# Side chains at the interface between a minibinder and ArdA

ArdA is a bacterial antirestriction protein that mimics DNA. The sequence used here may represent a single domain of it.

Target sequence: MEKTIRIYVANLHMYNSGNMLGNWFELPVSKQQIFRALKIGREGFGEEWIILDYEAPFKIHEYESIDKLNHYAEKLEELPDFLIANLEEAMEYEDLEQILENRGENFTIYGDVSTEEELGYEVVENVYGSISNLSQDQLERYFNYEAFGRDIAIESSGFYGSGGYIEYMG

The site combined hydrophobic helical surfaces with loops and acidic side chains. A 65-residue minibinder faced it with its first and third helices.

Starting binder: PPPPTPRQARREELAAKLLWLLIDQLGNPGWIDLERRYDGTSDPEERRAIVREGQALFRRVQAAR

Below, residues numbered above 100 belong to ArdA, and the rest to the binder. Each candidate was compared with the working design, the best variant up to that point. All structures were modelled, and every binding outcome is a prediction drawn from them, not a measurement.

## The two helices facing ArdA

The first candidate combined A15E and F58L, and predicted affinity fell. Ala15 in helix 1 had rested against Val127, and Phe58 in helix 3 against Ser132 and Leu134. The variant could not be placed reliably on ArdA. Either a charge beside valine or the loss of an aromatic ring could have been responsible.

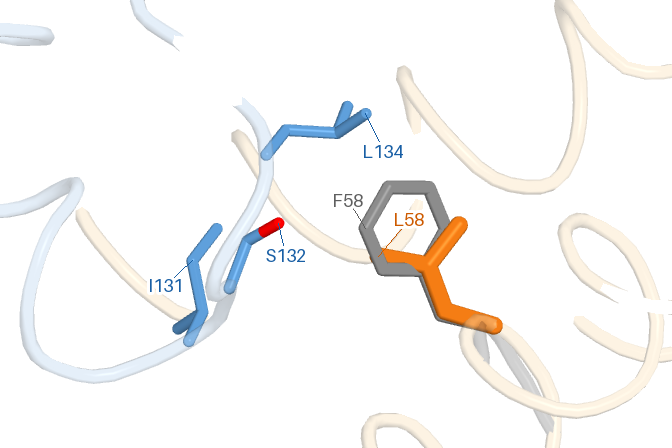
F58L overlaid on the earlier pose near Ile131, Ser132 and Leu134, with the old side chain gray, the new one orange and target residues blue. Only one of the repeated predictions is pictured each time, with dashes for its possible hydrogen bonds; the text counts only contacts that most of the models share.

K17R with L22I was disfavored by the calculation. In helix 1, Lys17 had lain against Phe148 and formed a salt bridge with Glu155, while Leu22 had touched Phe143. Both substitutions preserved chemical character, yet the binding mode became uncertain, suggesting that shape mattered at one or both positions.

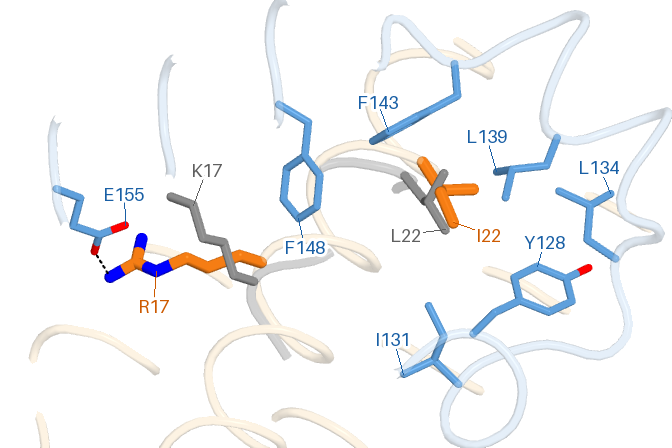
K17R and L22I among target residues including Phe143, Phe148 and Glu155.

R10P was predicted to impair binding. Arg10 had contacted Met169 and paired with Glu167 on a target strand. Proline cannot form that salt bridge and tends to disrupt helices, and either effect could explain why no dependable complex emerged.

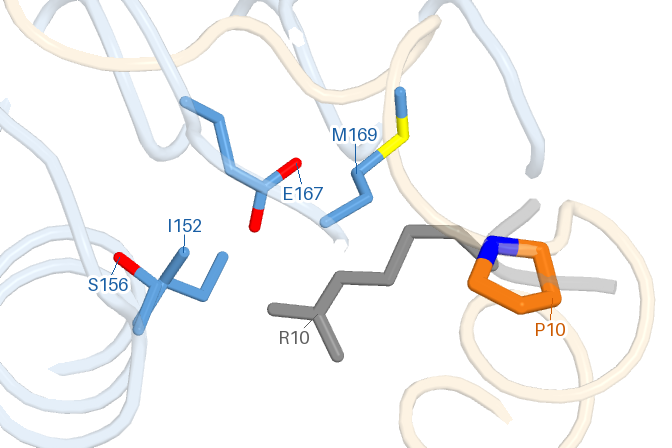
R10P overlaid on the earlier pose near target Glu167 and Met169.

Predicted affinity fell with R11L and L26R together. Arg11 had hydrogen-bonded to the backbone and side chain of Asn126 and touched Val127, whereas Leu26, farther along helix 1, had no consistent partner. Leucine could not supply those hydrogen bonds, but the variant's placement was uncertain and neither substitution was isolated.

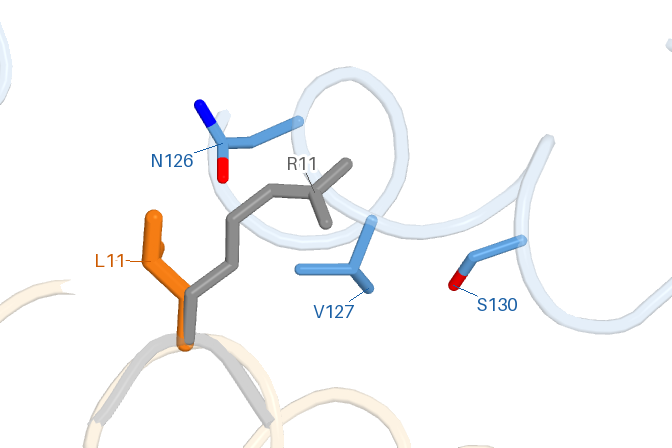
R11L overlaid on the earlier pose beside target Asn126, Val127 and Ser130.

The calculation disfavored L26D paired with Q62F. Leu26 had lacked steady contact, and Gln62 in helix 3 had only grazed Ser132 and Leu134. Such sparse contacts did not explain why the candidate lost a well-defined position.

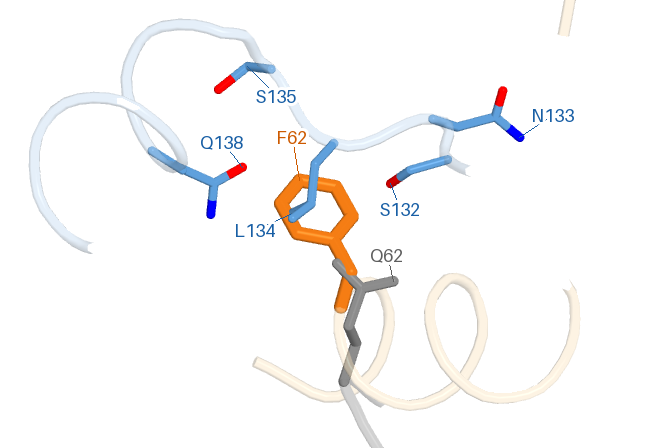
Q62F overlaid on the earlier pose near target Ser132, Asn133, Leu134 and Gln138.

## The rim near Ser130 and Gln138

With V51F, predicted affinity rose. Val51 in helix 3 had made no steady contact, but phenylalanine reached Ser130 in a target loop, plausibly extending the packed surface. Phe58 also gained contact with Ile131, although Gln55 lost its own, and Arg7 lost a hydrogen bond to the Phe107 backbone. This candidate replaced the start as the working design.

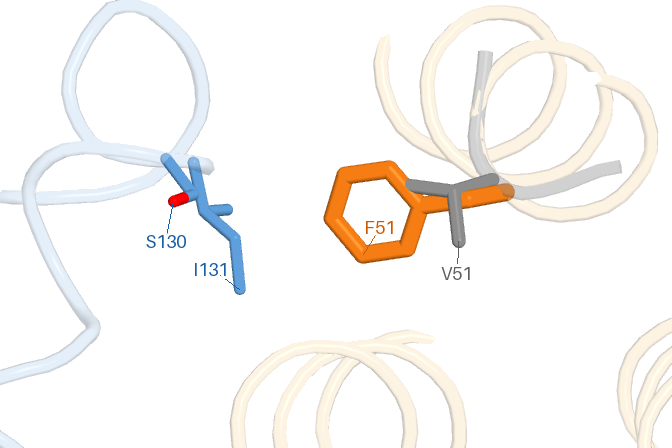
V51F beside target Ser130 and Ile131.

L26I was predicted to impair binding. Leu26 had brushed Gln138 in the working design, and isoleucine found no regular partner. So faint a contact explained little, though isoleucine's branching near the backbone may have suited the helix less well.

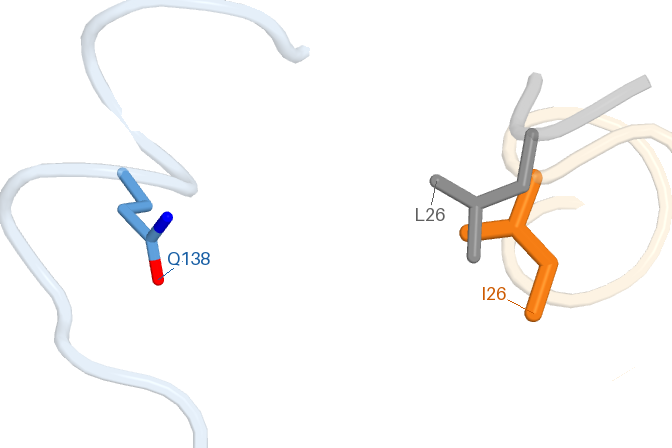
L26I near target Gln138.

## Helix 1 and the hydrophobic patch

R7K with L14F was strongly disfavored. Arg7 had only skimmed Phe107, Thr108 and Met169, while Leu14 had nestled against Val123 and Ile152. No reliable arrangement was found. A ring may have crowded those helical residues, but the lysine's effect could not be separated out.

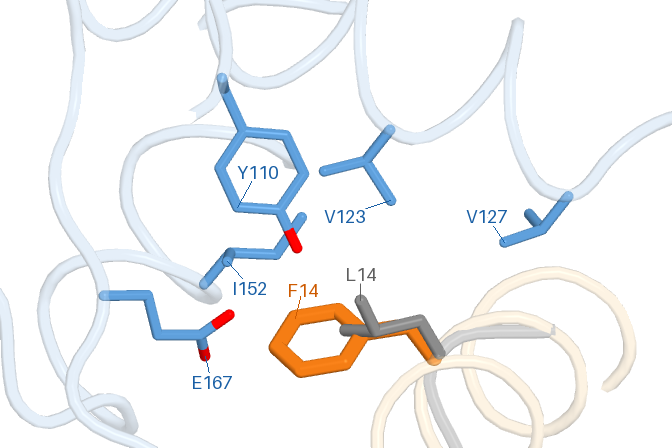
L14F overlaid on the earlier pose among target Tyr110, Val123, Val127 and Ile152.

Predicted affinity dropped sharply with Q25L. Gln25 had made only glancing contact with Gln138 and Phe143, yet the leucine variant had no convincing placement. A polar group may have suited this edge, but the contacts did not account for so large an effect.

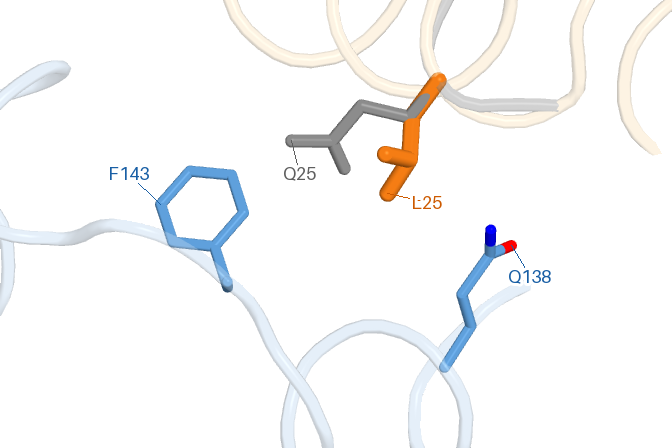
Q25L overlaid on the earlier pose beside target Gln138 and Phe143.

K17E and L18Y together were predicted to impair binding severely. Lys17 had paired with Glu155, and Leu18 had sat in a pocket of Val124, Tyr128, Ile131, Phe143 and Phe148. The new geometry was unresolved. Repulsion between glutamates and burial of tyrosine's hydroxyl were both plausible costs.

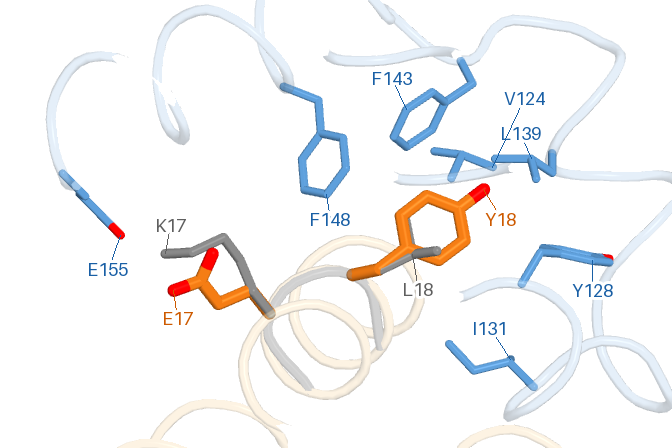
K17E and L18Y overlaid on the earlier pose near target Tyr128, Phe143, Phe148 and Glu155.

K17R alone was heavily disfavored by the calculation. Lysine's contacts with Phe148 and Glu155 gave way to an uncertain complex. Positive charge was apparently insufficient: lysine's slender tip may have fitted where arginine's broad guanidinium group did not.

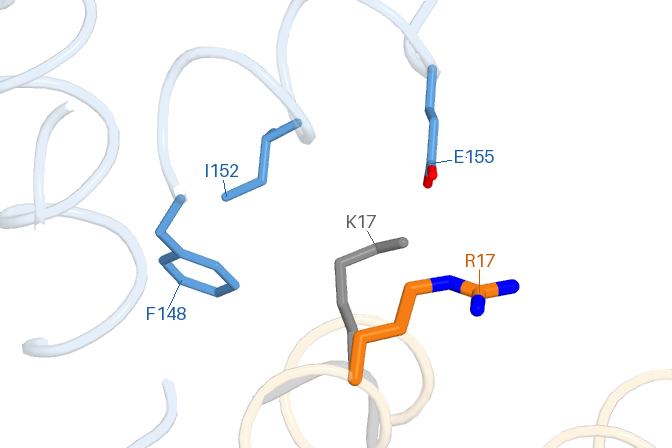
K17R overlaid on the earlier pose beside target Phe148, Ile152 and Glu155.

L19I lowered predicted affinity. Both side chains touched Ile131, and the candidate even added contacts from Arg7 to Met169 and from Leu22 to Leu134. The contacts therefore left the decline unexplained.

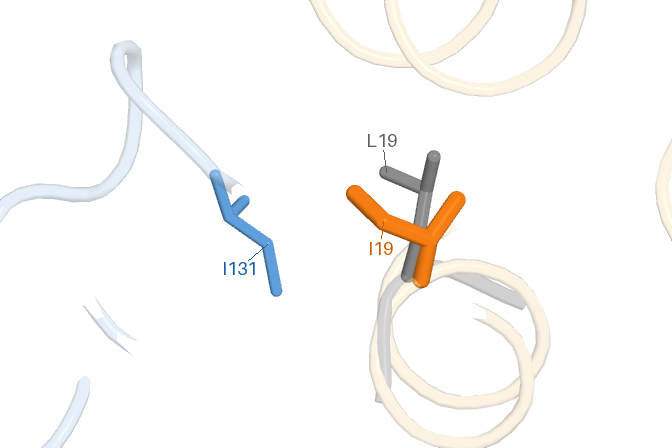
L19I beside target Ile131.

For L18M, predicted affinity fell steeply. Leucine had occupied the pocket between Val124, Phe148 and their neighbours, whereas the methionine variant could not be positioned with confidence. Since methionine is also hydrophobic, its flexibility or narrower shape may have been the problem.

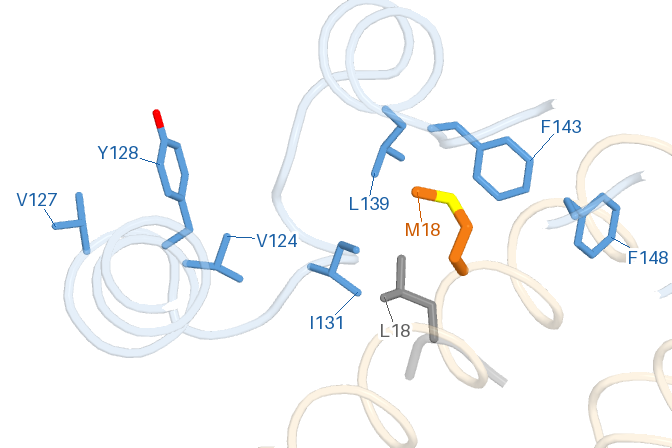
L18M among target Val124, Tyr128, Ile131, Phe143 and Phe148.

The calculation strongly disfavored A15L. Alanine's methyl group had sat against Val127, and leucine left the complex poorly defined. Limited room would fit both this result and the earlier candidate containing A15E.

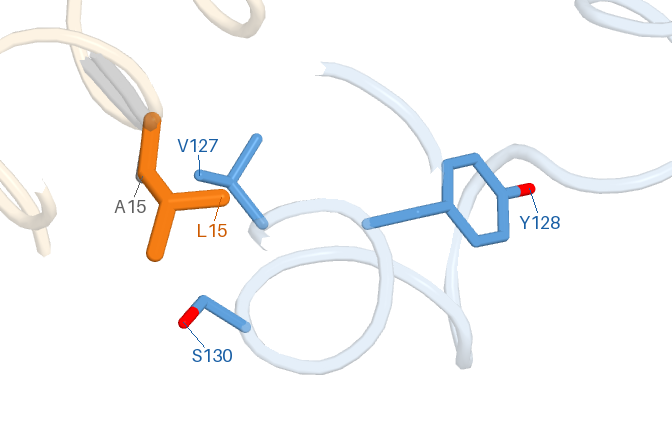
A15L overlaid on the earlier pose near target Val127, Tyr128 and Ser130.

L19V was predicted to impair binding greatly. Leu19 had reached Ile131, but valine yielded no trustworthy arrangement. Valine and isoleucine both branch at the beta carbon, which may have strained the helix, and valine's shorter reach could have added to the cost. The working design still carried only V51F.

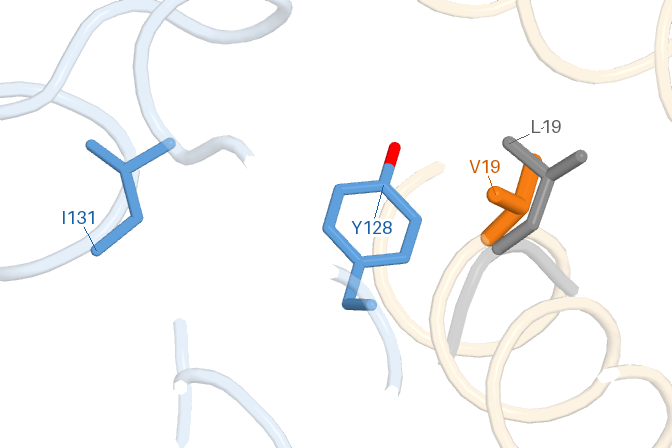
L19V near target Tyr128 and Ile131.

## Helix 3 and the Asn133 loop

R59D was predicted to improve binding. Arg59 had leaned on Leu134, whereas aspartate hydrogen-bonded to Asn133. Gln55 regained Ile131 and shifted its hydrogen bond from the backbone of Ser130 to that of Ser132, while Leu22 picked up Leu134. The short hydrogen-bond acceptor may have let the helix sit more snugly against the loop. The substitution joined V51F in the working design.

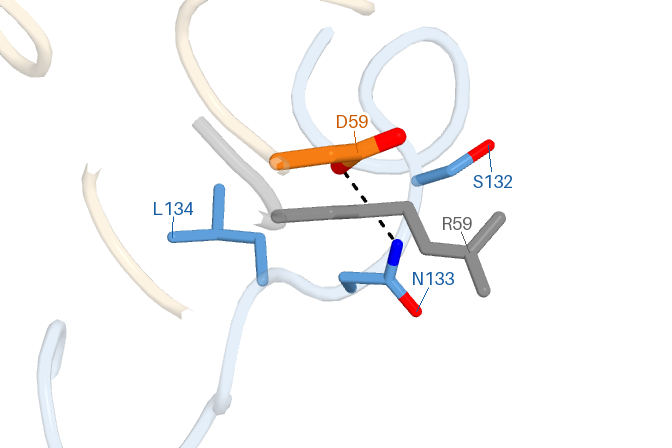
R59D beside target Ser132, Asn133 and Leu134.

With D59E, predicted affinity fell. Glutamate lost the bond to Asn133 and found no steady replacement, and the recent gains at Leu22 and Gln55 disappeared. New contacts from Arg11 to Asn126 and Val127, and from Leu22 to Tyr128, did not compensate. With charge unchanged, length was the likely difference, and Asp59 stayed.

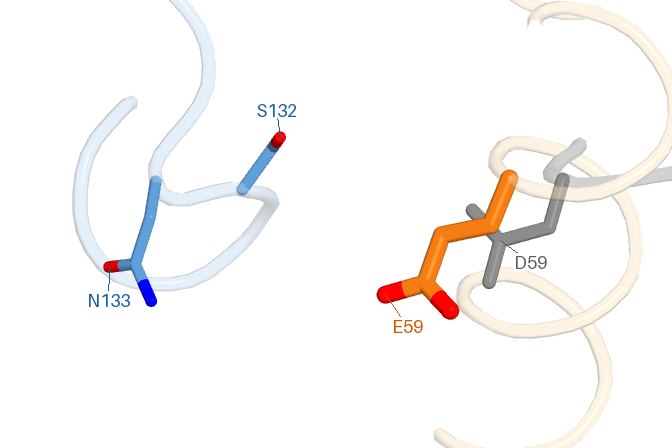
D59E near target Ser132 and Asn133.

## The central pocket and the Thr108 strand

R7L combined with L18F was favored by the calculation. Leu7 kept arginine's contact with Met169 and added Thr108. Phe18 retained leucine's partners, which by then included Val127, and also reached Leu134 and Leu139. Elsewhere, Arg11 settled against Asn126. A rigid, nonpolar ring may have filled the pocket without methionine's flexibility or tyrosine's hydroxyl, although neither substitution was tested alone. Both were kept.

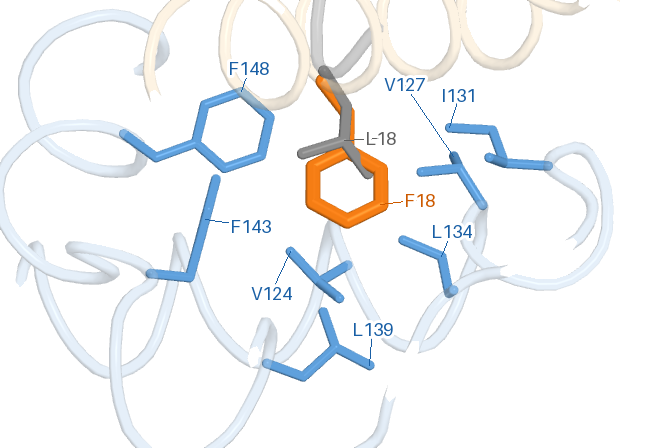
L18F among target Val124, Leu134, Leu139, Phe143 and Phe148.

## The interface as a whole

The best design carried R7L, L18F, V51F and R59D. It was predicted to bind far better than the start, with a confidently modelled interface.

Final binder: PPPPTPLQARREELAAKFLWLLIDQLGNPGWIDLERRYDGTSDPEERRAIFREGQALFDRVQAAR

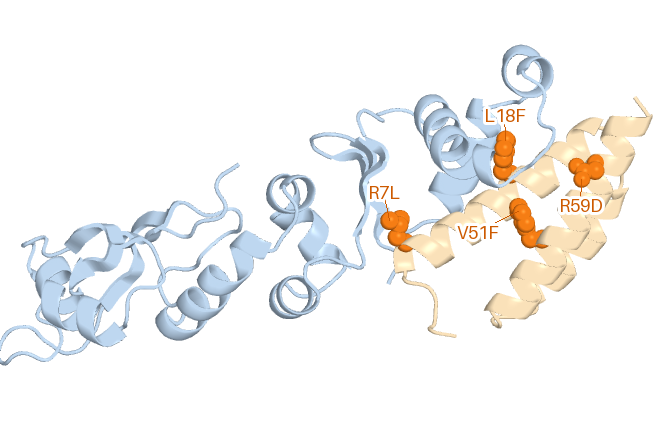
The final complex, with ArdA pale blue, the binder pale orange and side chains differing from the start as orange spheres.

The predictions favored a closely fitted hydrophobic face on binder helix 1: leucine at 14 and 19, a small alanine at 15, and phenylalanine in the pocket at 18, together with leucine at 7. Leu21 and Leu22 completed that face against ArdA's aromatic residues. Around it, they favored Arg10 opposite Glu167, Lys17 beside Glu155 and a polar Gln25. On helix 3, they preferred an aromatic ring at 51 and a short aspartate at 59, with Gln55, Phe58 and Gln62 also engaging the target loop.

The calculations argued against proline at 10, bulk at 15, methionine at 18, leucine at 25 and beta-branched residues at 19 or 26. Even arginine for lysine at 17 and glutamate for aspartate at 59 lowered predicted affinity, suggesting that this site called for side chains matched in length and shape as well as chemistry.